The starting design is a 121-residue nanobody (VHH) modelled against a PqqD family protein from Bacteroidota, or possibly one domain of it.

Target sequence: MKLNPKYKLQDVAGEKMVVVHNAEGMDLSKVIVLNSTAEVLWKALEDKEFTPETVAGLLVEKYELKKEKALCDAKSWIKSLYKAGLIEM

Starting nanobody: QVQLVESGGGLVQAGGSLRLSCAASGRLPNLYAMGWFRQAPGKEREFVAVVQWSTGKEDYAHSVKGRFTISRDNAKNTVYLQMNSLKPEDTAVYYCAVLVRRGETIMDMYWGQGTQVTVSS

Computed backbone of the complex, before any changes:
Amino acid sequence: MKLNPKYKLQDVAGEKMVVVHNAEGMDLSKVIVLNSTAEVLWKALEDKEFTPETVAGLLVEKYELKKEKALCDAKSWIKSLYKAGLIEM
Amino acid sequence: QVQLVESGGGLVQAGGSLRLSCAASGRLPNLYAMGWFRQAPGKEREFVAVVQWSTGKEDYAHSVKGRFTISRDNAKNTVYLQMNSLKPEDTAVYYCAVLVRRGETIMDMYWGQGTQVTVSS
């Protein structure tokens, strides 16, 4: 899977966000605000193929998480982004 | 329901100035910020400038820093963009954007219909 290359992380007045544009007739877009961990993951995975294990490895390396917790957190993070339309399979 | 009225676009020579305005009306609970994006032909819509509504904190795209100034009138829910030292590469449709916070990680962004800015050389 990969992050949808259509969407870019933006810093807007101190908020790290991704704007999810509608294709046509745009008068409303959804905005997903990323916390510091999600920002680190997004920047590390941008333009790359990855798996839940890839994300878990980043979490272990950067945050001293146990592998089991890191994989659980990775799957949860991926699920949230998938529901928001930010992941290409 | 949010309604946005944009004005101030037009044709200007390089080095010139324009002032855009955008008034927001309707129900705006949890208004977080108002600002401007722009879209040139064949390109994606890009961030230009924003002001956070409660604090007045401003932020700018690197390409417009020092040339563009965002300002607000809180009483009128109106945002302004003063564009100075305009360049042909500033040519785009400029969209007013209103950010409304819905939750910790979710906002809605409402768009205006856009106003054309054309900078001739």

Numbering is sequential along each chain, not by an antibody scheme. All structures and mutation effects here come from computation, not from experiment.

The binder's CDR3 runs alongside a target strand, with backbone hydrogen bonds from Thr105, Met107 and Met109 to target Val33, Val31 and Ser29. Framework Trp111 continues the pairing at target Asp27. Nearby, binder Phe47, Val50, Lys57 and Asp59 gather around target Val12 and Ala13, while Tyr32 and Arg101 meet target Glu15. Each candidate is compared with the parent sequence, meaning the best design so far.

## Candidate 1: R101T

If R101T is introduced, binding is predicted to weaken sharply. Binder Arg101, in CDR3, forms a salt bridge with target Glu15, and with threonine there is no reliable docking arrangement. A short, neutral side chain has neither arginine's reach nor its charge, which probably explains the loss.

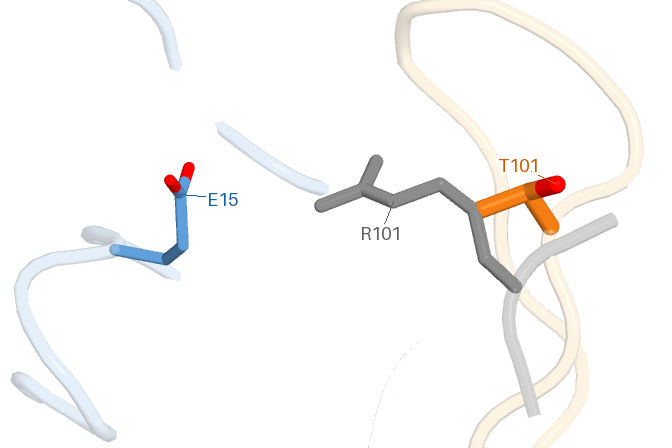
R101T beside target Glu15, with the old side chain gray, the new one orange and target residues blue. The close-ups each come from a single predicted structure, whose polar contacts are dashed; the text follows the consensus of the predictions, so the two can differ.

## Candidate 2: Y32N

Introduced into the parent sequence, Y32N produces no net change in predicted binding. In CDR1, Tyr32 hydrogen-bonds to target Glu15 and rests against it, whereas asparagine hardly reaches it. Binder Gln52 picks up a contact with target Ala13, which may compensate. The tyrosine's hydrogen bond looks dispensable.

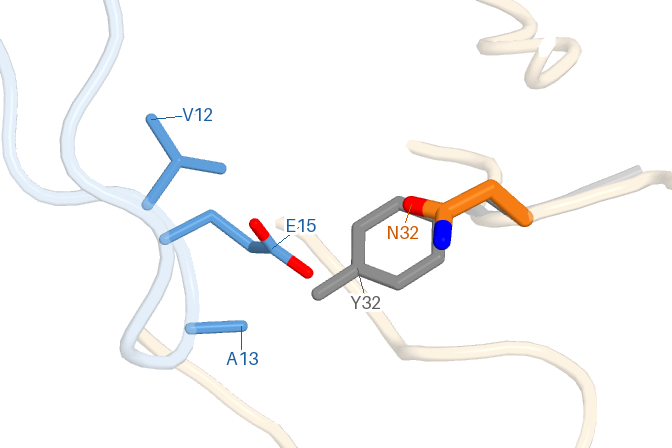
Y32N with target Val12, Ala13 and Glu15.

## Candidate 3: T105V

Swapping in T105V is expected to leave a much weaker binder. Thr105 pairs with target Val33 through its backbone, and the valine variant cannot be placed with confidence. Valine is nearly the same shape, with a methyl replacing the hydroxyl, so polarity may matter here, although the backbone contact does not show why.

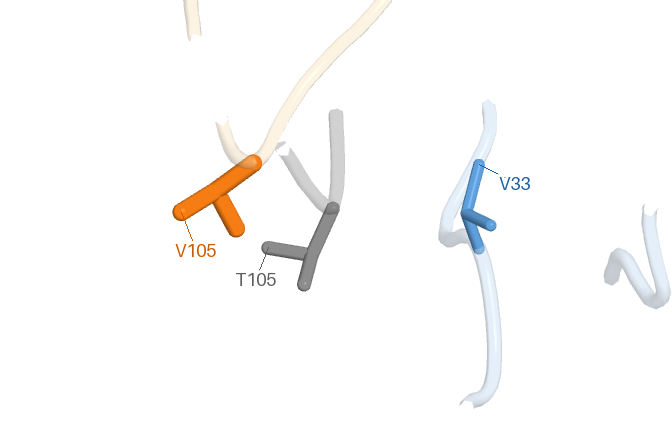
T105V laid onto the parent's pose, with target Val33.

## Candidate 4: D108S

With D108S, the modelled complex seems far more loosely bound. Asp108 in CDR3 lies against target Leu28, and serine leaves the docking uncertain. That contact hardly accounts for so large an effect. The carboxylate might help hold CDR3 in shape.

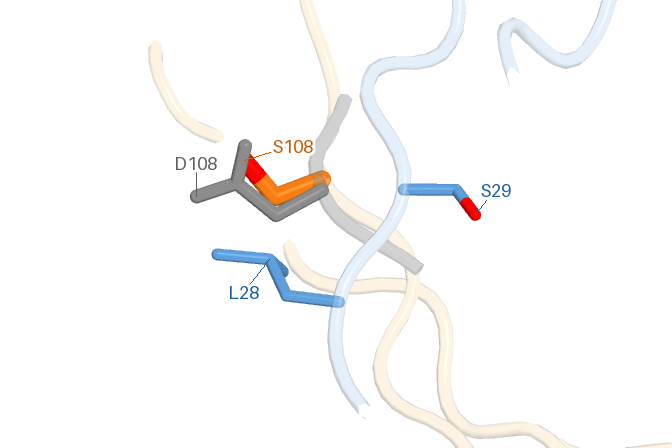
D108S laid onto the parent's pose, with target Leu28 and Ser29.

## Candidate 5: Y110F

Under Y110F, predicted binding is essentially unaffected. Either ring at this CDR3 position sits against target Leu28. A leucine side chain offers no hydrogen-bonding partner, so it makes sense that the hydroxyl adds little.

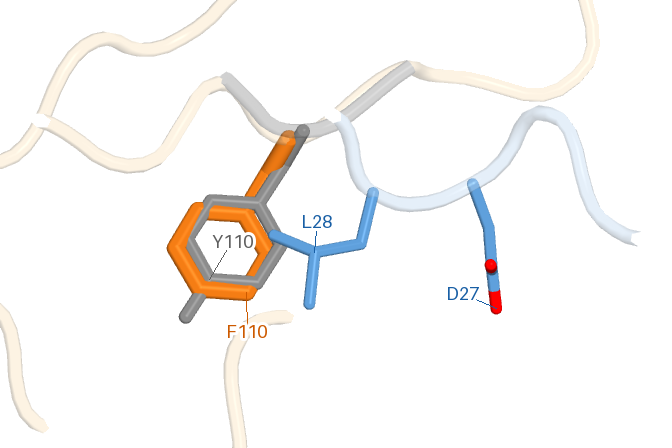
Y110F with target Asp27 and Leu28.

## Candidate 6: T105D

T105D has no real effect on computed binding. Aspartate keeps the backbone hydrogen bond to target Val33. Set beside the valine result, this suggests that a small polar side chain matters more than threonine's branched shape. The parent keeps Thr105.

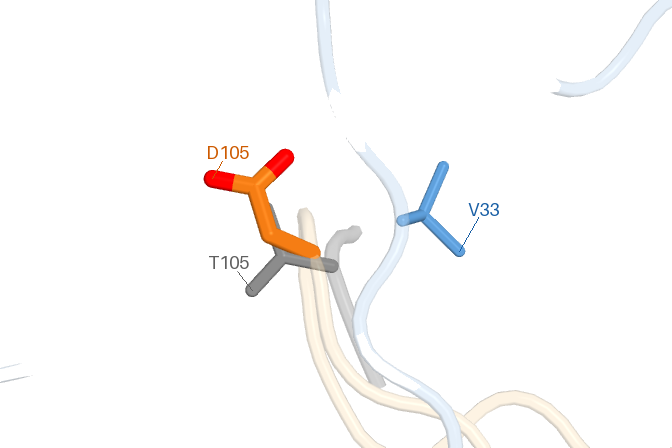
T105D with target Val33.

## Candidate 7: Y110H

If Y110H is introduced, binding should stay about the same, according to the prediction. Histidine covers target Leu28 as tyrosine does, despite being smaller and more polar. A flat ring of several kinds appears to suffice.

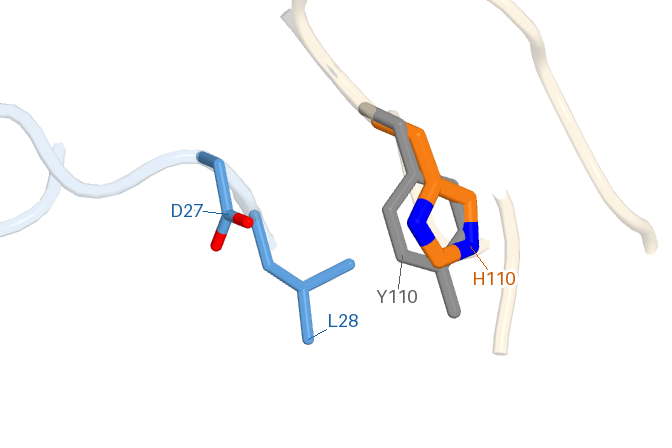
Y110H with target Asp27 and Leu28.

## Candidate 8: L99I

In the parent sequence, L99I produces a predicted loss in binding. Leu99 in CDR3 touches target Met17, while isoleucine makes no lasting contact with the target. The two are isomers, but isoleucine branches closer to the backbone and probably puts less bulk where the methionine lies.

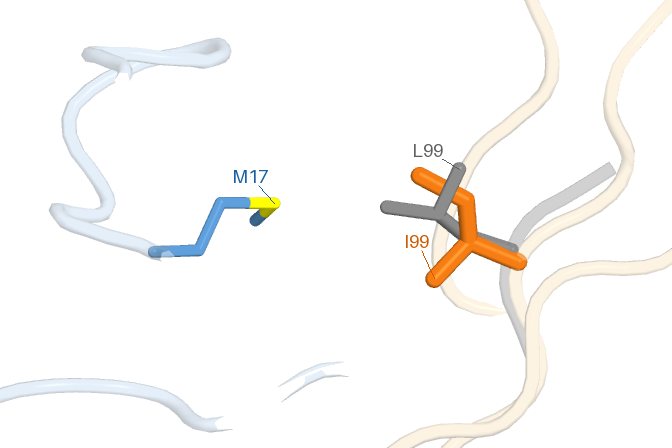
L99I with target Met17.

## Candidate 9: M107L

Swapping in M107L gives a weaker binder in the model. Like methionine, leucine hydrogen-bonds through its backbone to target Val31 and nestles against Val31 and Val33. The unchanged contacts leave the drop unexplained, though a flexible, unbranched chain may fit these valines more closely.

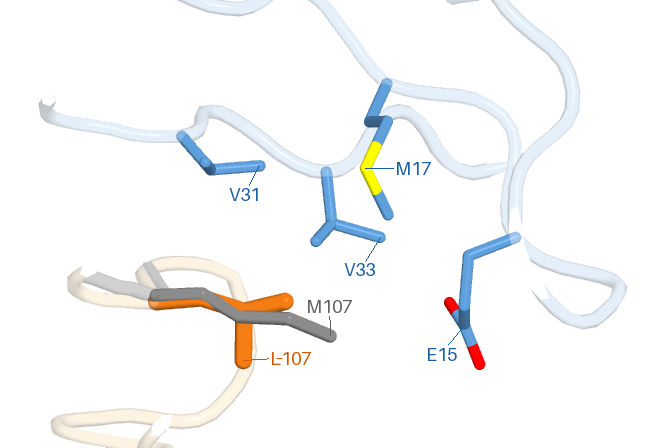
M107L with target Glu15, Met17, Val31 and Val33.

## Candidate 10: V50H

With V50H, the complex is predicted to be much more loosely bound. Val50 in CDR2 sits against target Val12 and Ala13, and histidine yields no convincing bound arrangement. A larger, polar ring probably crowds this small nonpolar patch. The starting design is still the parent.

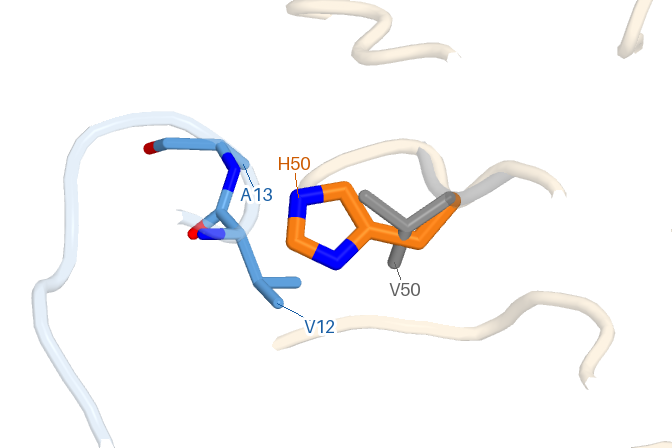
V50H laid onto the parent's pose, with target Val12 and Ala13.

## Candidate 11: Y32F

Under Y32F, predicted binding is better. Removing the hydroxyl gives up the hydrogen bond to target Glu15, but the ring still lies against that residue and now touches Ala13 too. Binder Met107 also gains a contact with Glu15. Since asparagine only breaks even, the benefit probably comes from keeping the ring and letting it settle more snugly. Y32F joins the parent sequence.

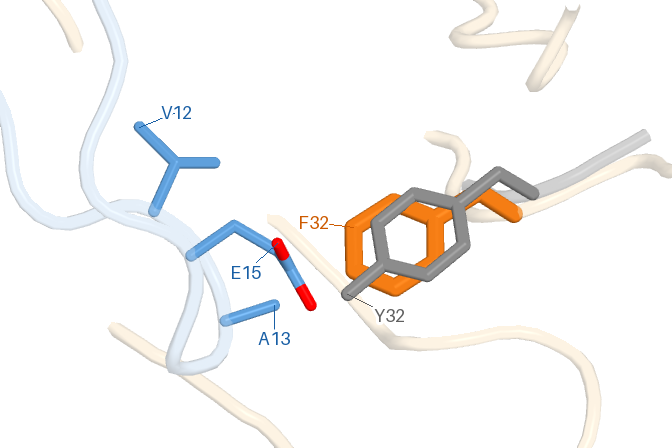
Y32F with target Val12, Ala13 and Glu15.

## Candidate 12: D59F

D59F makes little difference to computed binding. Asp59 in CDR2 touches target Ala13 and hydrogen-bonds to its backbone, but it also sits near the like charge of target Asp11. Phenylalanine keeps only the packing on Ala13, and binder Met107 loses its Glu15 contact. Relief from repulsion may roughly cancel these losses.

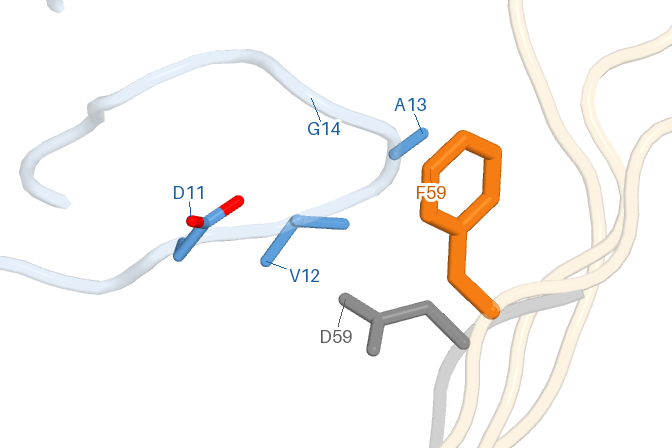
D59F with target Asp11, Val12, Ala13 and Gly14.

## Candidate 13: T105Y

If T105Y is introduced, binding is expected to weaken. The backbone hydrogen bond to target Val33 survives, and the ring adds a contact with target Asn35, so the contacts alone do not explain the decline. The result does fit a preference for small polar residues, with threonine and aspartate ahead of valine and tyrosine.

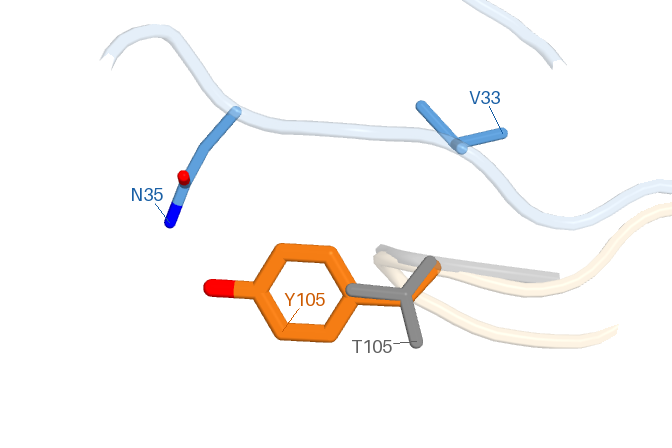
T105Y with target Val33 and Asn35.

## Candidate 14: M109F

Introduced into the parent sequence, M109F produces a large loss in predicted binding. Met109 rests on target Val19 and Val31 while its backbone pairs with Ser29. With phenylalanine, no dependable pose emerges. A rigid ring may not fit where methionine can bend, and could push the paired strands apart.

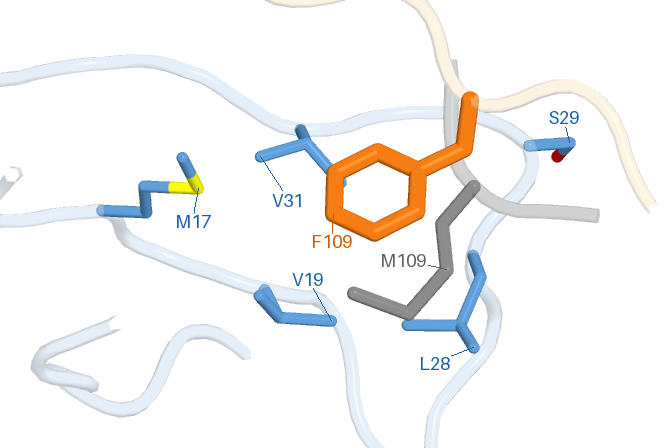
M109F with target Met17, Val19, Leu28, Ser29 and Val31.

## Candidate 15: D59Y

Swapping in D59Y leaves a binder predicted to be about as good. Tyrosine touches target Ala13 and Gly14 and removes the like-charge pairing with Asp11. As with phenylalanine, the hydrogen bond to Ala13 disappears, along with binder Met107's contact with Glu15. This looks like another even trade, and Asp59 stays.

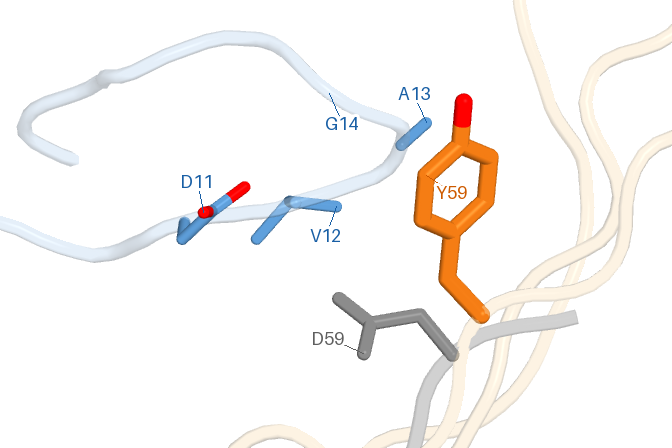
D59Y with target Asp11, Val12, Ala13 and Gly14.

## Candidate 16: E58P

With E58P, the modelled complex seems more tightly bound. Neither residue at this CDR2 position keeps a contact with the target, and binder Val50 actually loses its contact with target Ala13, so any benefit is presumably indirect. Proline may stiffen the backbone next to Asp59, or removing a negative charge may help near an acidic part of the target. E58P is carried forward alongside Y32F.

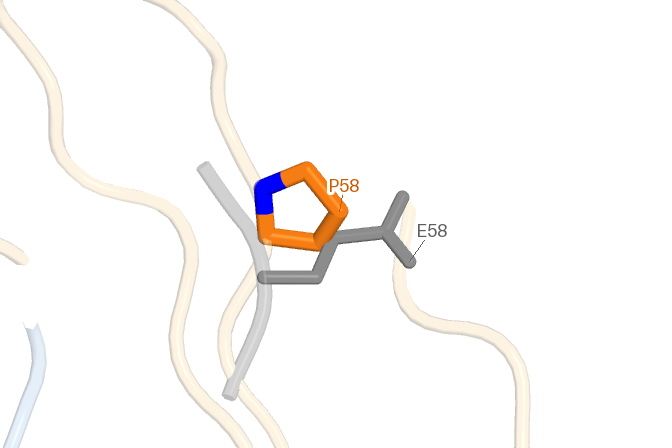
E58P, with no target residue close enough to be drawn.

## Candidate 17: F32P

Under F32P, predicted binding is far worse. Phe32 lies against target Ala13 and Glu15, whereas proline holds no contact with the target. Asparagine also gives up most of the contact without such a penalty, so proline probably does further harm by distorting the CDR1 backbone. Phe32 stays.

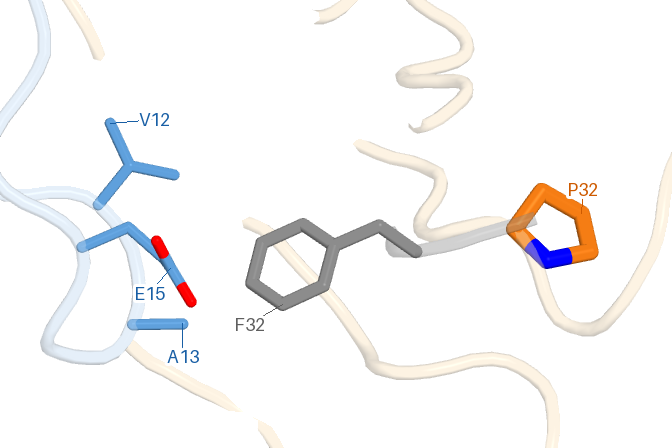
F32P with target Val12, Ala13 and Glu15.

## The resulting design

The best design overall is Y32F+E58P. It is predicted to bind far better than the starting nanobody, with moderate confidence in the modelled interface.

Final sequence: QVQLVESGGGLVQAGGSLRLSCAASGRLPNLFAMGWFRQAPGKEREFVAVVQWSTGKPDYAHSVKGRFTISRDNAKNTVYLQMNSLKPEDTAVYYCAVLVRRGETIMDMYWGQGTQVTVSS

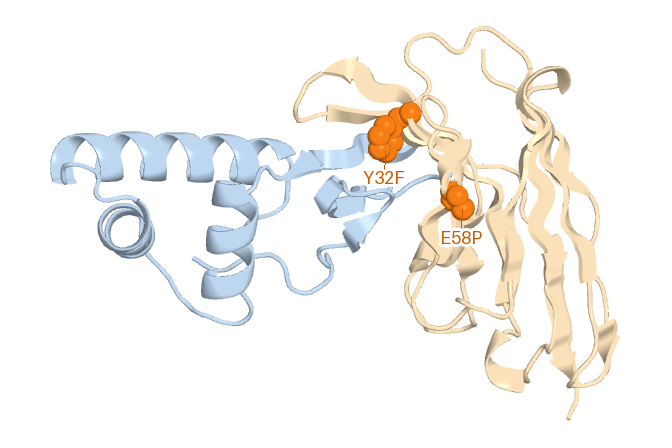
The whole final complex, with the target pale blue, the binder pale orange and the side chains that differ from the start as orange spheres.

## What this target wants

The predictions favor a CDR3 that pairs its backbone with the target's Ser29 to Val33 strand, extended by binder Trp111 at target Asp27. Along that stretch, they favor flexible methionines at binder positions 107 and 109 against the target's valines, Leu99 against target Met17, and a small polar residue at 105. Asp108 is worth keeping, although its role is unclear.

Around target Val12 to Glu15, the models prefer Arg101 for the salt bridge, a compact nonpolar residue at binder position 50, phenylalanine at 32 and proline at 58, just outside the contact surface. Positions 59 and 110 are more forgiving, accepting the aromatic replacements tried without a predicted gain.

The changes to avoid are removing the charge at 101 or 108, adding a ring at 50 or 109, putting valine or tyrosine at 105, and placing proline at 32. Even conservative swaps such as L99I and M107L cost predicted binding, so the shape of a side chain appears to matter here as well as its hydrophobicity.